# Fitting a minibinder to a bacterial DUF6876 protein

This site on a bacterial DUF6876 domain-containing protein posed a mixed chemical problem. Aromatic rings lay among acidic side chains, next to an exposed strand edge. A binder had to cover the rings without stripping water from charged and polar groups that it could not partner. All structures and binding effects described here were computed predictions, not measurements.

Target sequence: MSDLLPIASRNQYTDGVQYLAEHGEAYWLIDAIASWQTDPRVSQDAMLQQFQFWTLTVNDDHSARLVCERDEGNVALTQDIPFTDFPLKRVKLYFQNGVVLLPSEY

Starting minibinder, 69 residues: QKIHSIPSSPKYLLVIKLIIKYGNKYFSKELTREIQKLFNKVGKSDSEKEKEEITNIMLDKILKALASQ

This is the structural model for those sequences.
């Protein structure tokens, strides 16, 4: 039984995001986005409750930075990641209504 | 059309929160890589028993790394 907060509690993702996670070894990225949702920097931000822009950028040394924006250029938070094998230099994901989705799915 | 649920057991959520809070500052690149691989195995798994076993491994590795700080 879930005795957590009243929301559905389970964040979700689309088939397109599943494809990305499977082929990019990026289930951890989906988990990271989902986990930020209960952090006050996200949960108490009115714009982020409407829509979130997530960008992962991977550096040549395999470190990375995950950025959440309220809209383009309006950074709400960043997370530095010491290492990733993620195969692309950059990927964008959206989060809306409890769902991680690709920009092409919006 | 098709929606997939992200794992949300209390221990699994604790693992993720520890990574967010402490990972950048206290995790080596090697530990970060190991943890990411374990998350990917959880994501691919159809077995709740396997997911719980992997979650326990992740938590143990994280707690040991934090304790050495």
């Amino acid at each position: 039984m879930s005795d957590l907060l009243p929301i559905a509690s389970r964040n979700q993702y689309t088939d397109g995001v599943q494809y990305l996670a499977e082929h990019g070894e990026a289930y951890w990225l989906i988990d990271a986005i989902a986990s930020w949702q209960t952090d006050p920097r996200v949960s108490q931000d009115a714009m982020l409750q409407q829509f979130q822009f997530w960008t992962l950028t991977v550096n040549d040394d395999h470190s990375a930075r995950l950025v959440c924006e309220r809209d383009e250029g309006n950074v709400a938070l960043t997370q530095d990641i010491p290492f990733t094998d993620f195969p692309l230099k950059r990927v964008k994901l959206y989060f809306q209504n409890g769902v991680v989705l690709l920009p092409s799915e919006y | 059309q098709k929606i997939h649920s992200i794992p949300s057991s209390p221990k699994y959520l604790l693992v993720i929160k520890l990574i967010i809070k402490y990972g950048n500052k206290y995790f080596s690149k090697e530990l970060t890589r190991e943890i990411q691989k374990l998350f990917n195995k959880v994501g691919k798994s159809d077995s709740e028993k396997e997911k719980e076993e992997i979650t326990n491994i992740m938590l143990d590795k994280i707690l040991k790394a934090l304790a050495s700080q």

The binder met the target with a short strand, a loop and two helices. Every mutation was in the binder, and each variant was compared with the baseline, the best design up to that point.

## 1. p.Ile20Lys

Ile20, in the first helix, rested against target Ser35 and Trp36. With lysine there, the variant ranked better and became the baseline. Lys20 kept the Trp36 contact and hydrogen-bonded to the Ser35 backbone. Its methylene chain probably replaced some of isoleucine's packing, while its amine supplied a donor that isoleucine lacked.

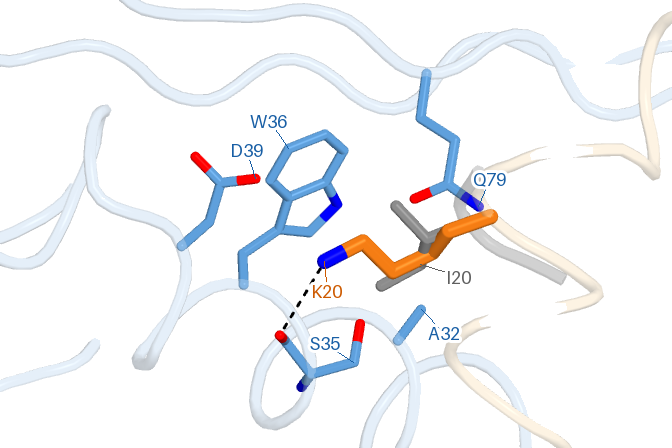
Binder p.Ile20Lys beside target Ser35, Trp36 and Asp39, with the old side chain gray, the new one orange and target residues blue. Each close-up shows one of several predicted models, with close polar atoms joined by dashes; the discussion ignores those that don't recur across predictions.

## 2. p.Gln1Asn

The N-terminal Gln1 touched target Thr14 and hydrogen-bonded to Glu105. Shortening it to asparagine left the ranking about the same, so the baseline stood. Asn1 only grazed target Asp15, suggesting that the lost contacts had contributed little.

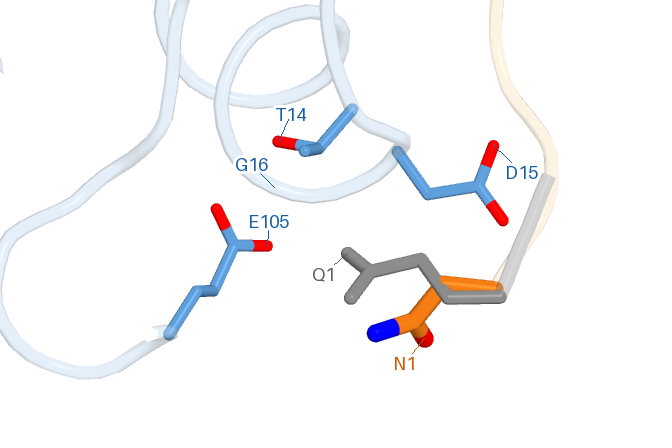
Binder p.Gln1Asn near target Thr14, Asp15 and Glu105.

## 3. p.Lys44Leu

In the second helix, Lys44 lay against target Tyr27. The leucine variant ranked about level and was not kept. Leu44 contacted target Glu22 and Tyr27, while binder Asn40 lost a hydrogen bond to the target Trp28 backbone. A hydrocarbon side chain apparently served about as well as lysine.

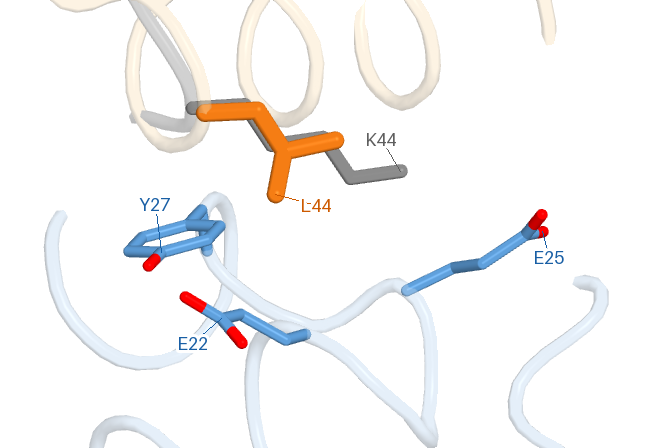
Binder p.Lys44Leu with target Glu22, Glu25 and Tyr27.

## 4. p.Ile16Leu

In the baseline, Ile16 of the first helix contacted target Ser35. Its isomer leucine ranked far better and was carried forward.

Leu16 reached both Asp31 and Ser35 on the target. Binder Lys20 also gained a salt bridge to target Asp39, and binder Lys29 regained contact with target Pro82. Leucine branches farther from the backbone and generally suits helices better, so it may have helped the whole helix settle against the target.

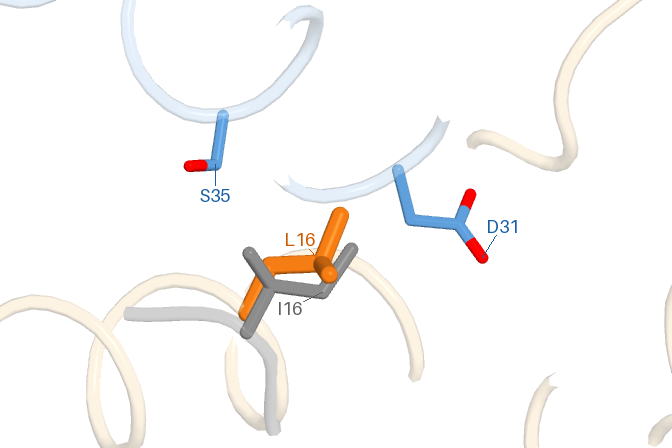
Binder p.Ile16Leu beside target Asp31 and Ser35.

## 5. p.Ile6Tyr

Ile6, in the loop after the strand, made backbone hydrogen bonds with target Arg10 and Asn11 and nestled among Asn11, Gln12, Tyr13, Ile30 and Ala34. Tyrosine ranked far worse and was dropped.

Tyr6 reached target Tyr27 and hydrogen-bonded to Asp31, but gave up Gln12, Ile30 and Ala34, and the loop lost its bonds to target Arg10. The ring was probably too large for isoleucine's niche.

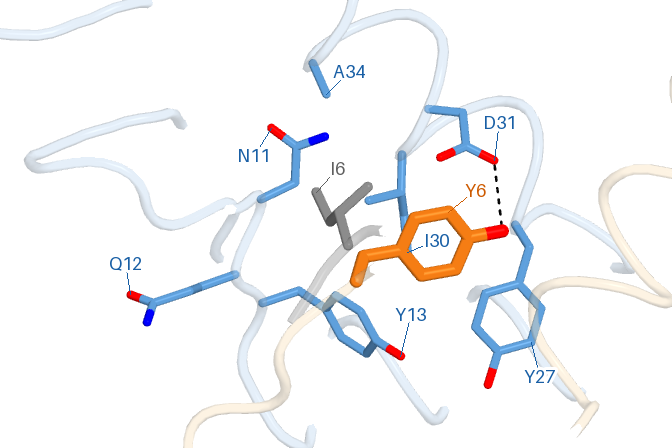
Binder p.Ile6Tyr among target Asn11, Tyr13, Tyr27, Ile30, Asp31 and Ala34.

## 6. p.Gly23Asp

Gly23, in the first helix, made only glancing contact with target Pro82. The aspartate variant ranked far worse, so glycine stayed. Asp23 brushed target Gln79, Asp80 and Pro82 without finding a bonding partner. Such faint contacts did not explain the large penalty, although crowding or a carboxylate near Asp80 may have contributed.

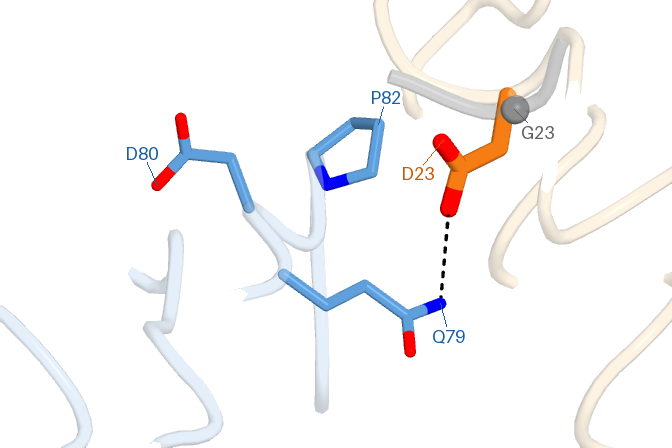
Binder p.Gly23Asp near target Gln79, Asp80 and Pro82.

## 7. p.Gln1Ser

In this baseline, Gln1 had no persistent contact with the target. Serine made no real difference to the ranking and was not adopted. Like asparagine, it just skimmed target Asp15, consistent with a loosely held terminus.

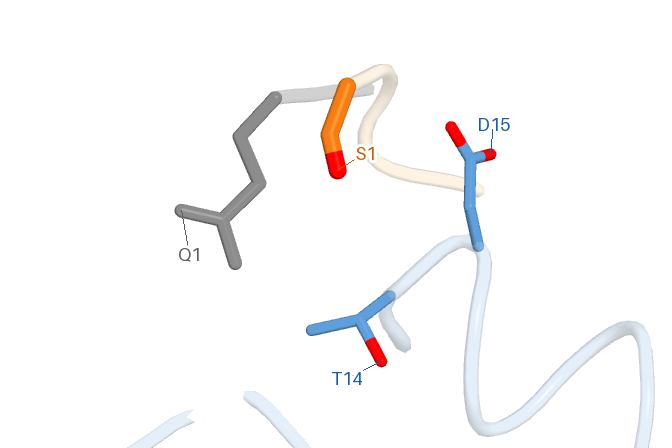
Binder p.Gln1Ser with target Thr14 and Asp15.

## 8. p.Lys20Glu

Lys20 lay along target Ser35 and Trp36, bonding to the Ser35 backbone and pairing with Asp39. The charge reversal ranked worse, and lysine remained. Glu20 still touched Trp36 but lost both polar interactions and brought a negative charge close to Asp39. That likely outweighed a new hydrogen bond from binder Lys17 to target Thr38.

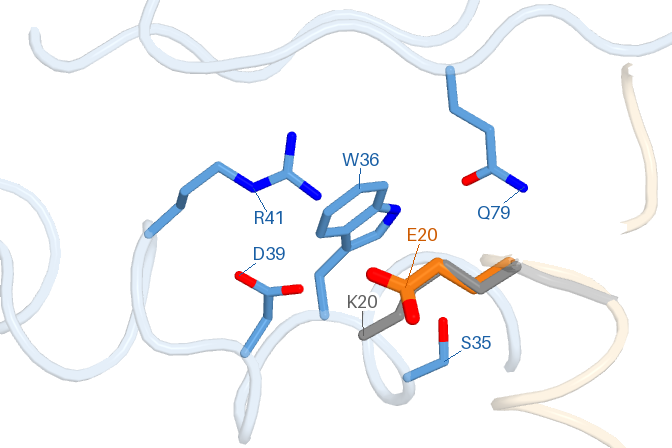
Binder p.Lys20Glu beside target Ser35, Trp36 and Asp39.

## 9. p.Asn40Ile

From the second helix, Asn40 hydrogen-bonded to the target backbone at Glu25 and Tyr27, and to the Glu25 side chain. The isoleucine variant ranked far worse and was discarded.

Ile40 merely leaned on Glu25. Binder Lys44 also lost its hold on target Glu25 and Tyr27, although binder Lys37 picked up a salt bridge to Glu25. The likely cost was covering polar backbone groups with a side chain unable to bond to them.

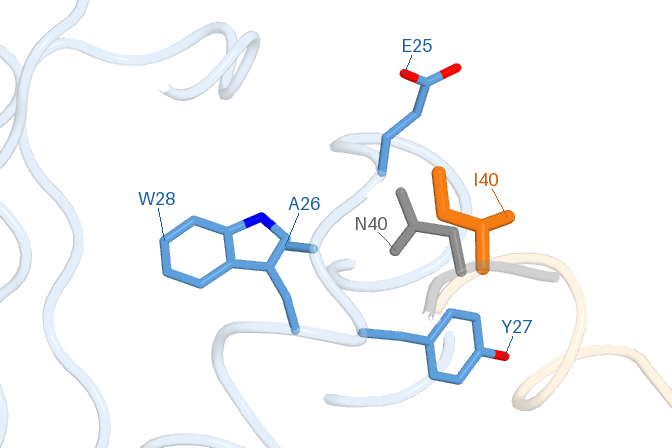
Binder p.Asn40Ile with target Glu25, Ala26, Tyr27 and Trp28.

## 10. p.Ile6Trp

Ile6 still sat in its niche by target Tyr13, Ile30 and Ala34, its backbone paired with Asn11. Tryptophan ranked far worse, leaving the baseline unchanged. Trp6 touched target Asn11, Tyr13, Asp31 and Ala34, but the loop's hydrogen bonds to Arg10 and Asn11 disappeared. As with tyrosine, a bulky ring seemed to displace the loop.

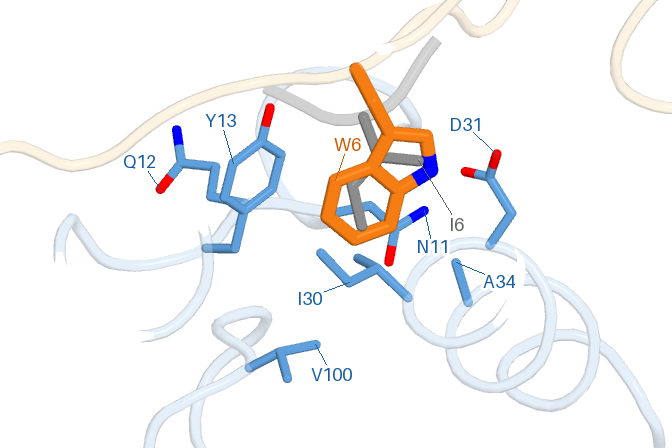
Binder p.Ile6Trp among target Asn11, Tyr13, Ile30, Asp31 and Ala34.

## 11. p.His4Leu

The strand residue His4 paired its backbone with target Tyr13 and hydrogen-bonded to Asp15 and Gln18. Leucine ranked about even and was not kept. Leu4 preserved the backbone pairing and packed against all three residues. The pairing may have mattered more than histidine's own bonds, or new contacts from binder Gln1 may have compensated.

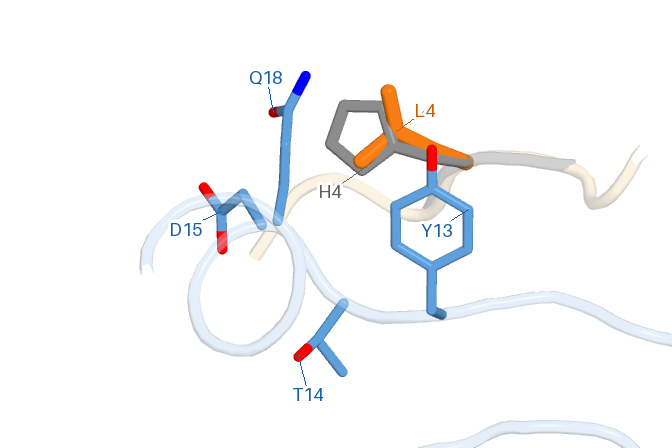
Binder p.His4Leu beside target Tyr13, Asp15 and Gln18.

## 12. p.Phe27Tyr

Phe27, in the loop between the binder's helices, scarcely reached target Pro82. With a hydroxyl added, the variant ranked worse and was set aside. The tyrosine made the same faint contact, so the interface offered no explanation. A cost within the binder's own fold was one possibility.

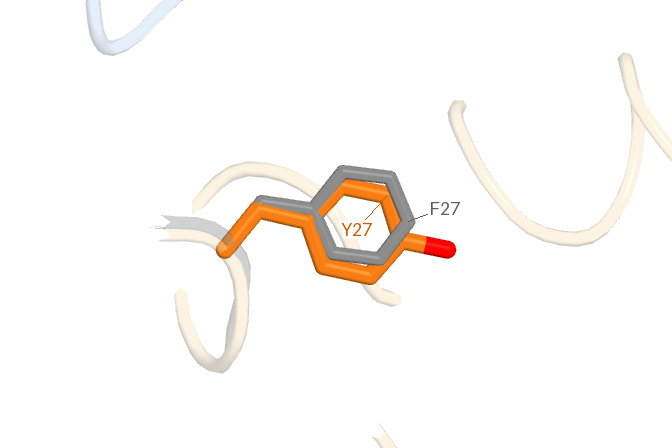
Binder p.Phe27Tyr, with no target residue close enough to be drawn.

## 13. p.Phe39Ile

Phe39, in the binder's second helix, pressed against target Trp28 and Asp31. Isoleucine ranked better and entered the baseline.

Ile39 contacted target Tyr27 and Trp28, leaving Asp31. The smaller aliphatic group may have fitted this aromatic pair more comfortably. The gain came even though binder Ile6 lost contact with target Gln12 and binder Lys20 lost its bond to the target Ser35 backbone.

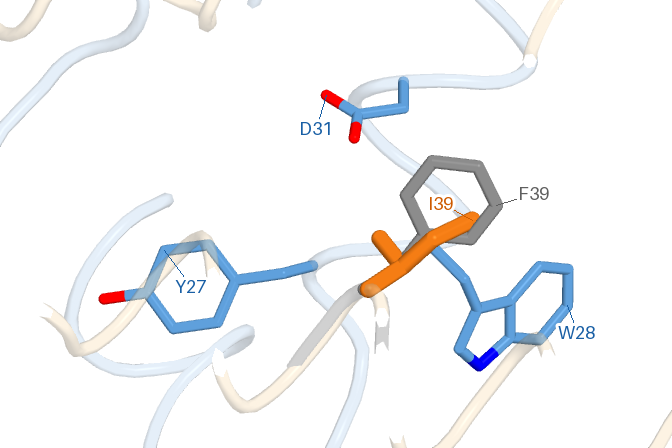
Binder p.Phe39Ile with target Tyr27, Trp28 and Asp31.

## 14. p.Asn24Leu

Asn24, in the first helix, sat against target Asp80. The leucine variant ranked worse, and asparagine was retained. Leu24 touched the same residue, so the difference probably lay in polarity, since an amide is a more suitable neighbor for a carboxylate than a hydrocarbon is.

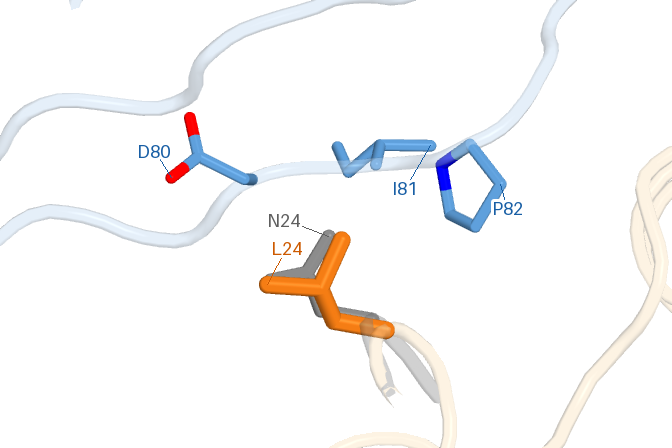
Binder p.Asn24Leu near target Asp80, Ile81 and Pro82.

## 15. p.Gly43Tyr

Gly43, in the second helix, only brushed target Tyr27. Introducing tyrosine gave a variant that ranked better and became the baseline.

Tyr43 packed against target Tyr13, Tyr27 and Asp31 and hydrogen-bonded to Asp31, while binder Lys44 gained a salt bridge to target Glu22. The ring probably filled open space beside the aromatics as its hydroxyl partnered the acid. In exchange, binder Ile6 lost target Ile30 and Ala34, and binder His4 lost its bond to target Gln18.

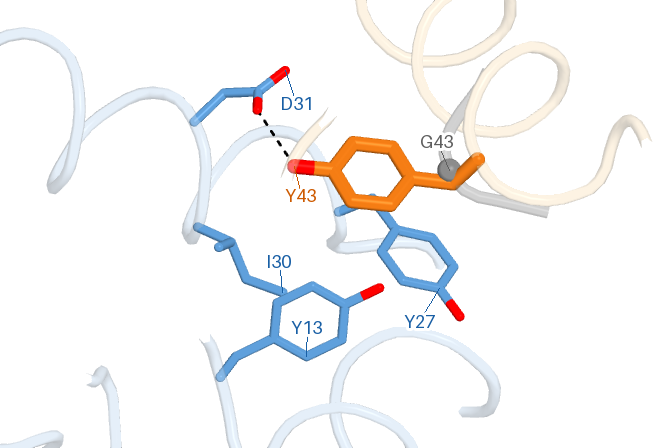
Binder p.Gly43Tyr among target Tyr13, Tyr27, Ile30 and Asp31.

## 16. p.Ile3Leu

On the binder's strand, Ile3 lay across target Gln12 and Thr14. The ranking was essentially unchanged with leucine, so isoleucine stayed. Leu3 additionally reached target Val99, but binder Lys2 lost its backbone pairing with target Asp15. The gain and loss may have cancelled.

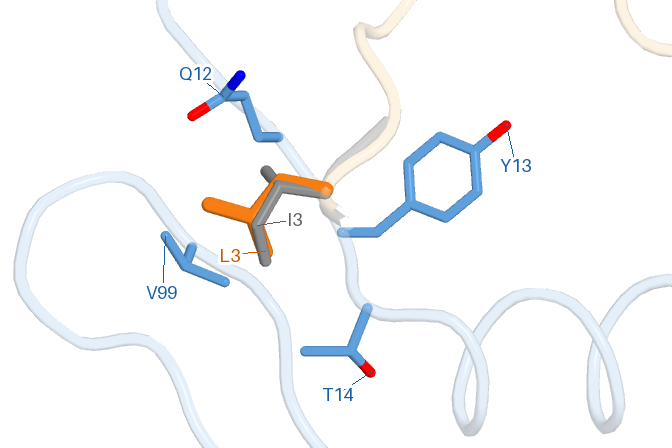
Binder p.Ile3Leu beside target Gln12, Thr14 and Val99.

## 17. p.Lys20Arg

Lys20 now contacted target Ser35, Trp36 and Asp39, forming a salt bridge with the last. Arginine ranked on a par with it and was not adopted. Arg20 kept those interactions and bonded to the Ser35 backbone, but approached the like charge of target Arg41. Either long, positive side chain appeared to suit this position.

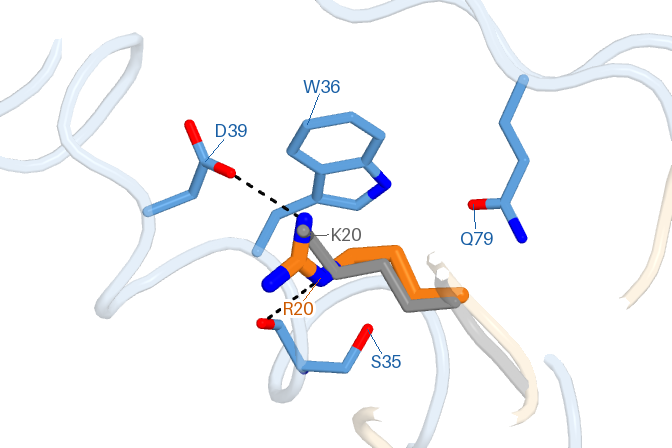
Binder p.Lys20Arg with target Ser35, Trp36 and Asp39.

## 18. p.Ile19Tyr

Ile19, in the first helix, had no lasting target contact. The tyrosine variant ranked worse and was dropped. Tyr19 only grazed target Trp28, Gln79 and Ile81, while binder Lys20 lost packing against target Asp39 and binder Lys29 lost a hydrogen bond to the target Pro82 backbone. The extra bulk probably disturbed nearby contacts for little return.

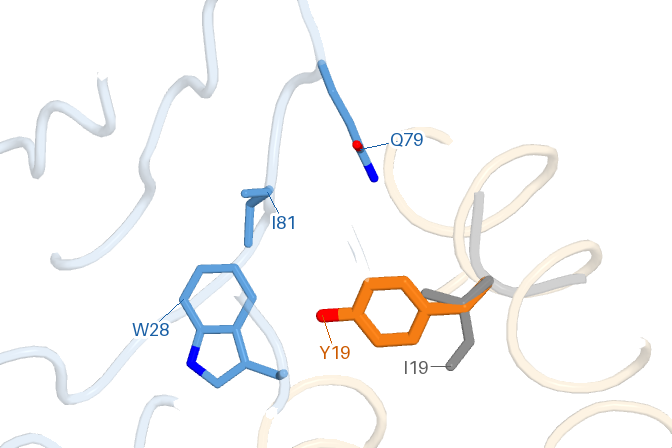
Binder p.Ile19Tyr near target Trp28, Gln79 and Ile81.

## 19. p.Ile3Phe

Ile3 still rested on target Gln12 and Thr14. Phenylalanine ranked about the same, and the baseline held. As with leucine, contact with target Val99 appeared while binder Lys2 lost its pairing with target Asp15, suggesting that added reach brought no net benefit.

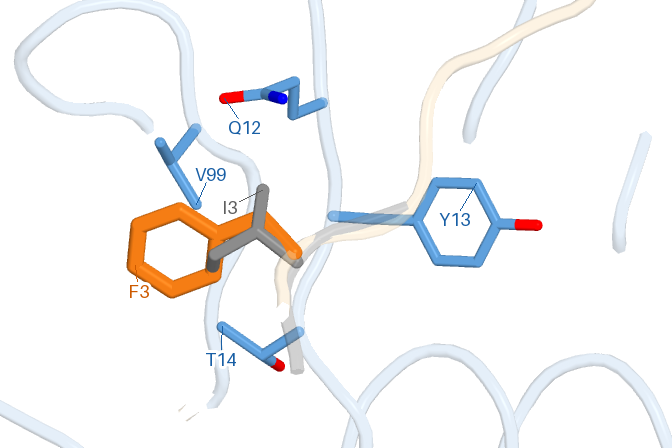
Binder p.Ile3Phe beside target Gln12, Thr14 and Val99.

## The best design and what the predictions favored

The best design carried p.Ile16Leu/p.Ile20Lys/p.Phe39Ile/p.Gly43Tyr. It ranked far better than the start, and its interface was predicted with confidence.

Final sequence: QKIHSIPSSPKYLLVLKLIKKYGNKYFSKELTREIQKLINKVYKSDSEKEKEEITNIMLDKILKALASQ

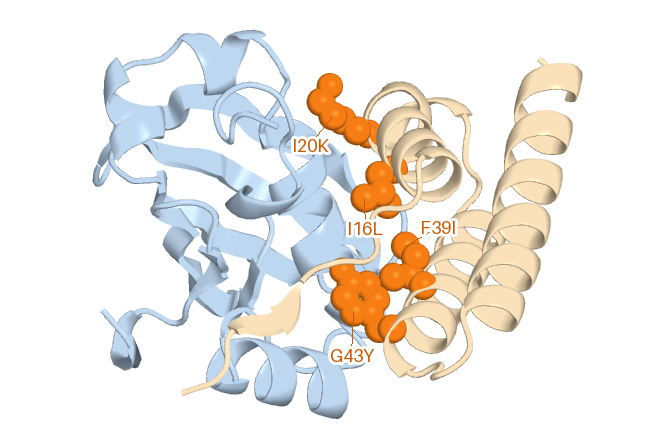
The final complex, with the target pale blue, the binder pale orange and side chains that differ from the start as orange spheres.

In the binder's first helix, the predictions favored leucine at 16 against target Asp31 and a long, positive side chain at 20 beside target Asp39. In the second, they favored a compact aliphatic residue at 39 against target Tyr27 and Trp28, asparagine at 40 to bond with the target backbone, and tyrosine at 43 to combine aromatic packing with a bond to Asp31. Binder Tyr12, Lys29, Thr32, Arg33 and Gln36 also carried the interface, but were never varied.

Along the strand edge, binder residues 2, 4 and 6 paired with the target backbone, and isoleucine was preferred at 6. Binder positions 1, 3, 4 and 44 tolerated the mutations tried without benefiting. The predictions argued against large aromatics at binder position 6, tyrosine at 19 or 27, acids at 20 or 23, and hydrocarbons in place of the amides at 24 and 40.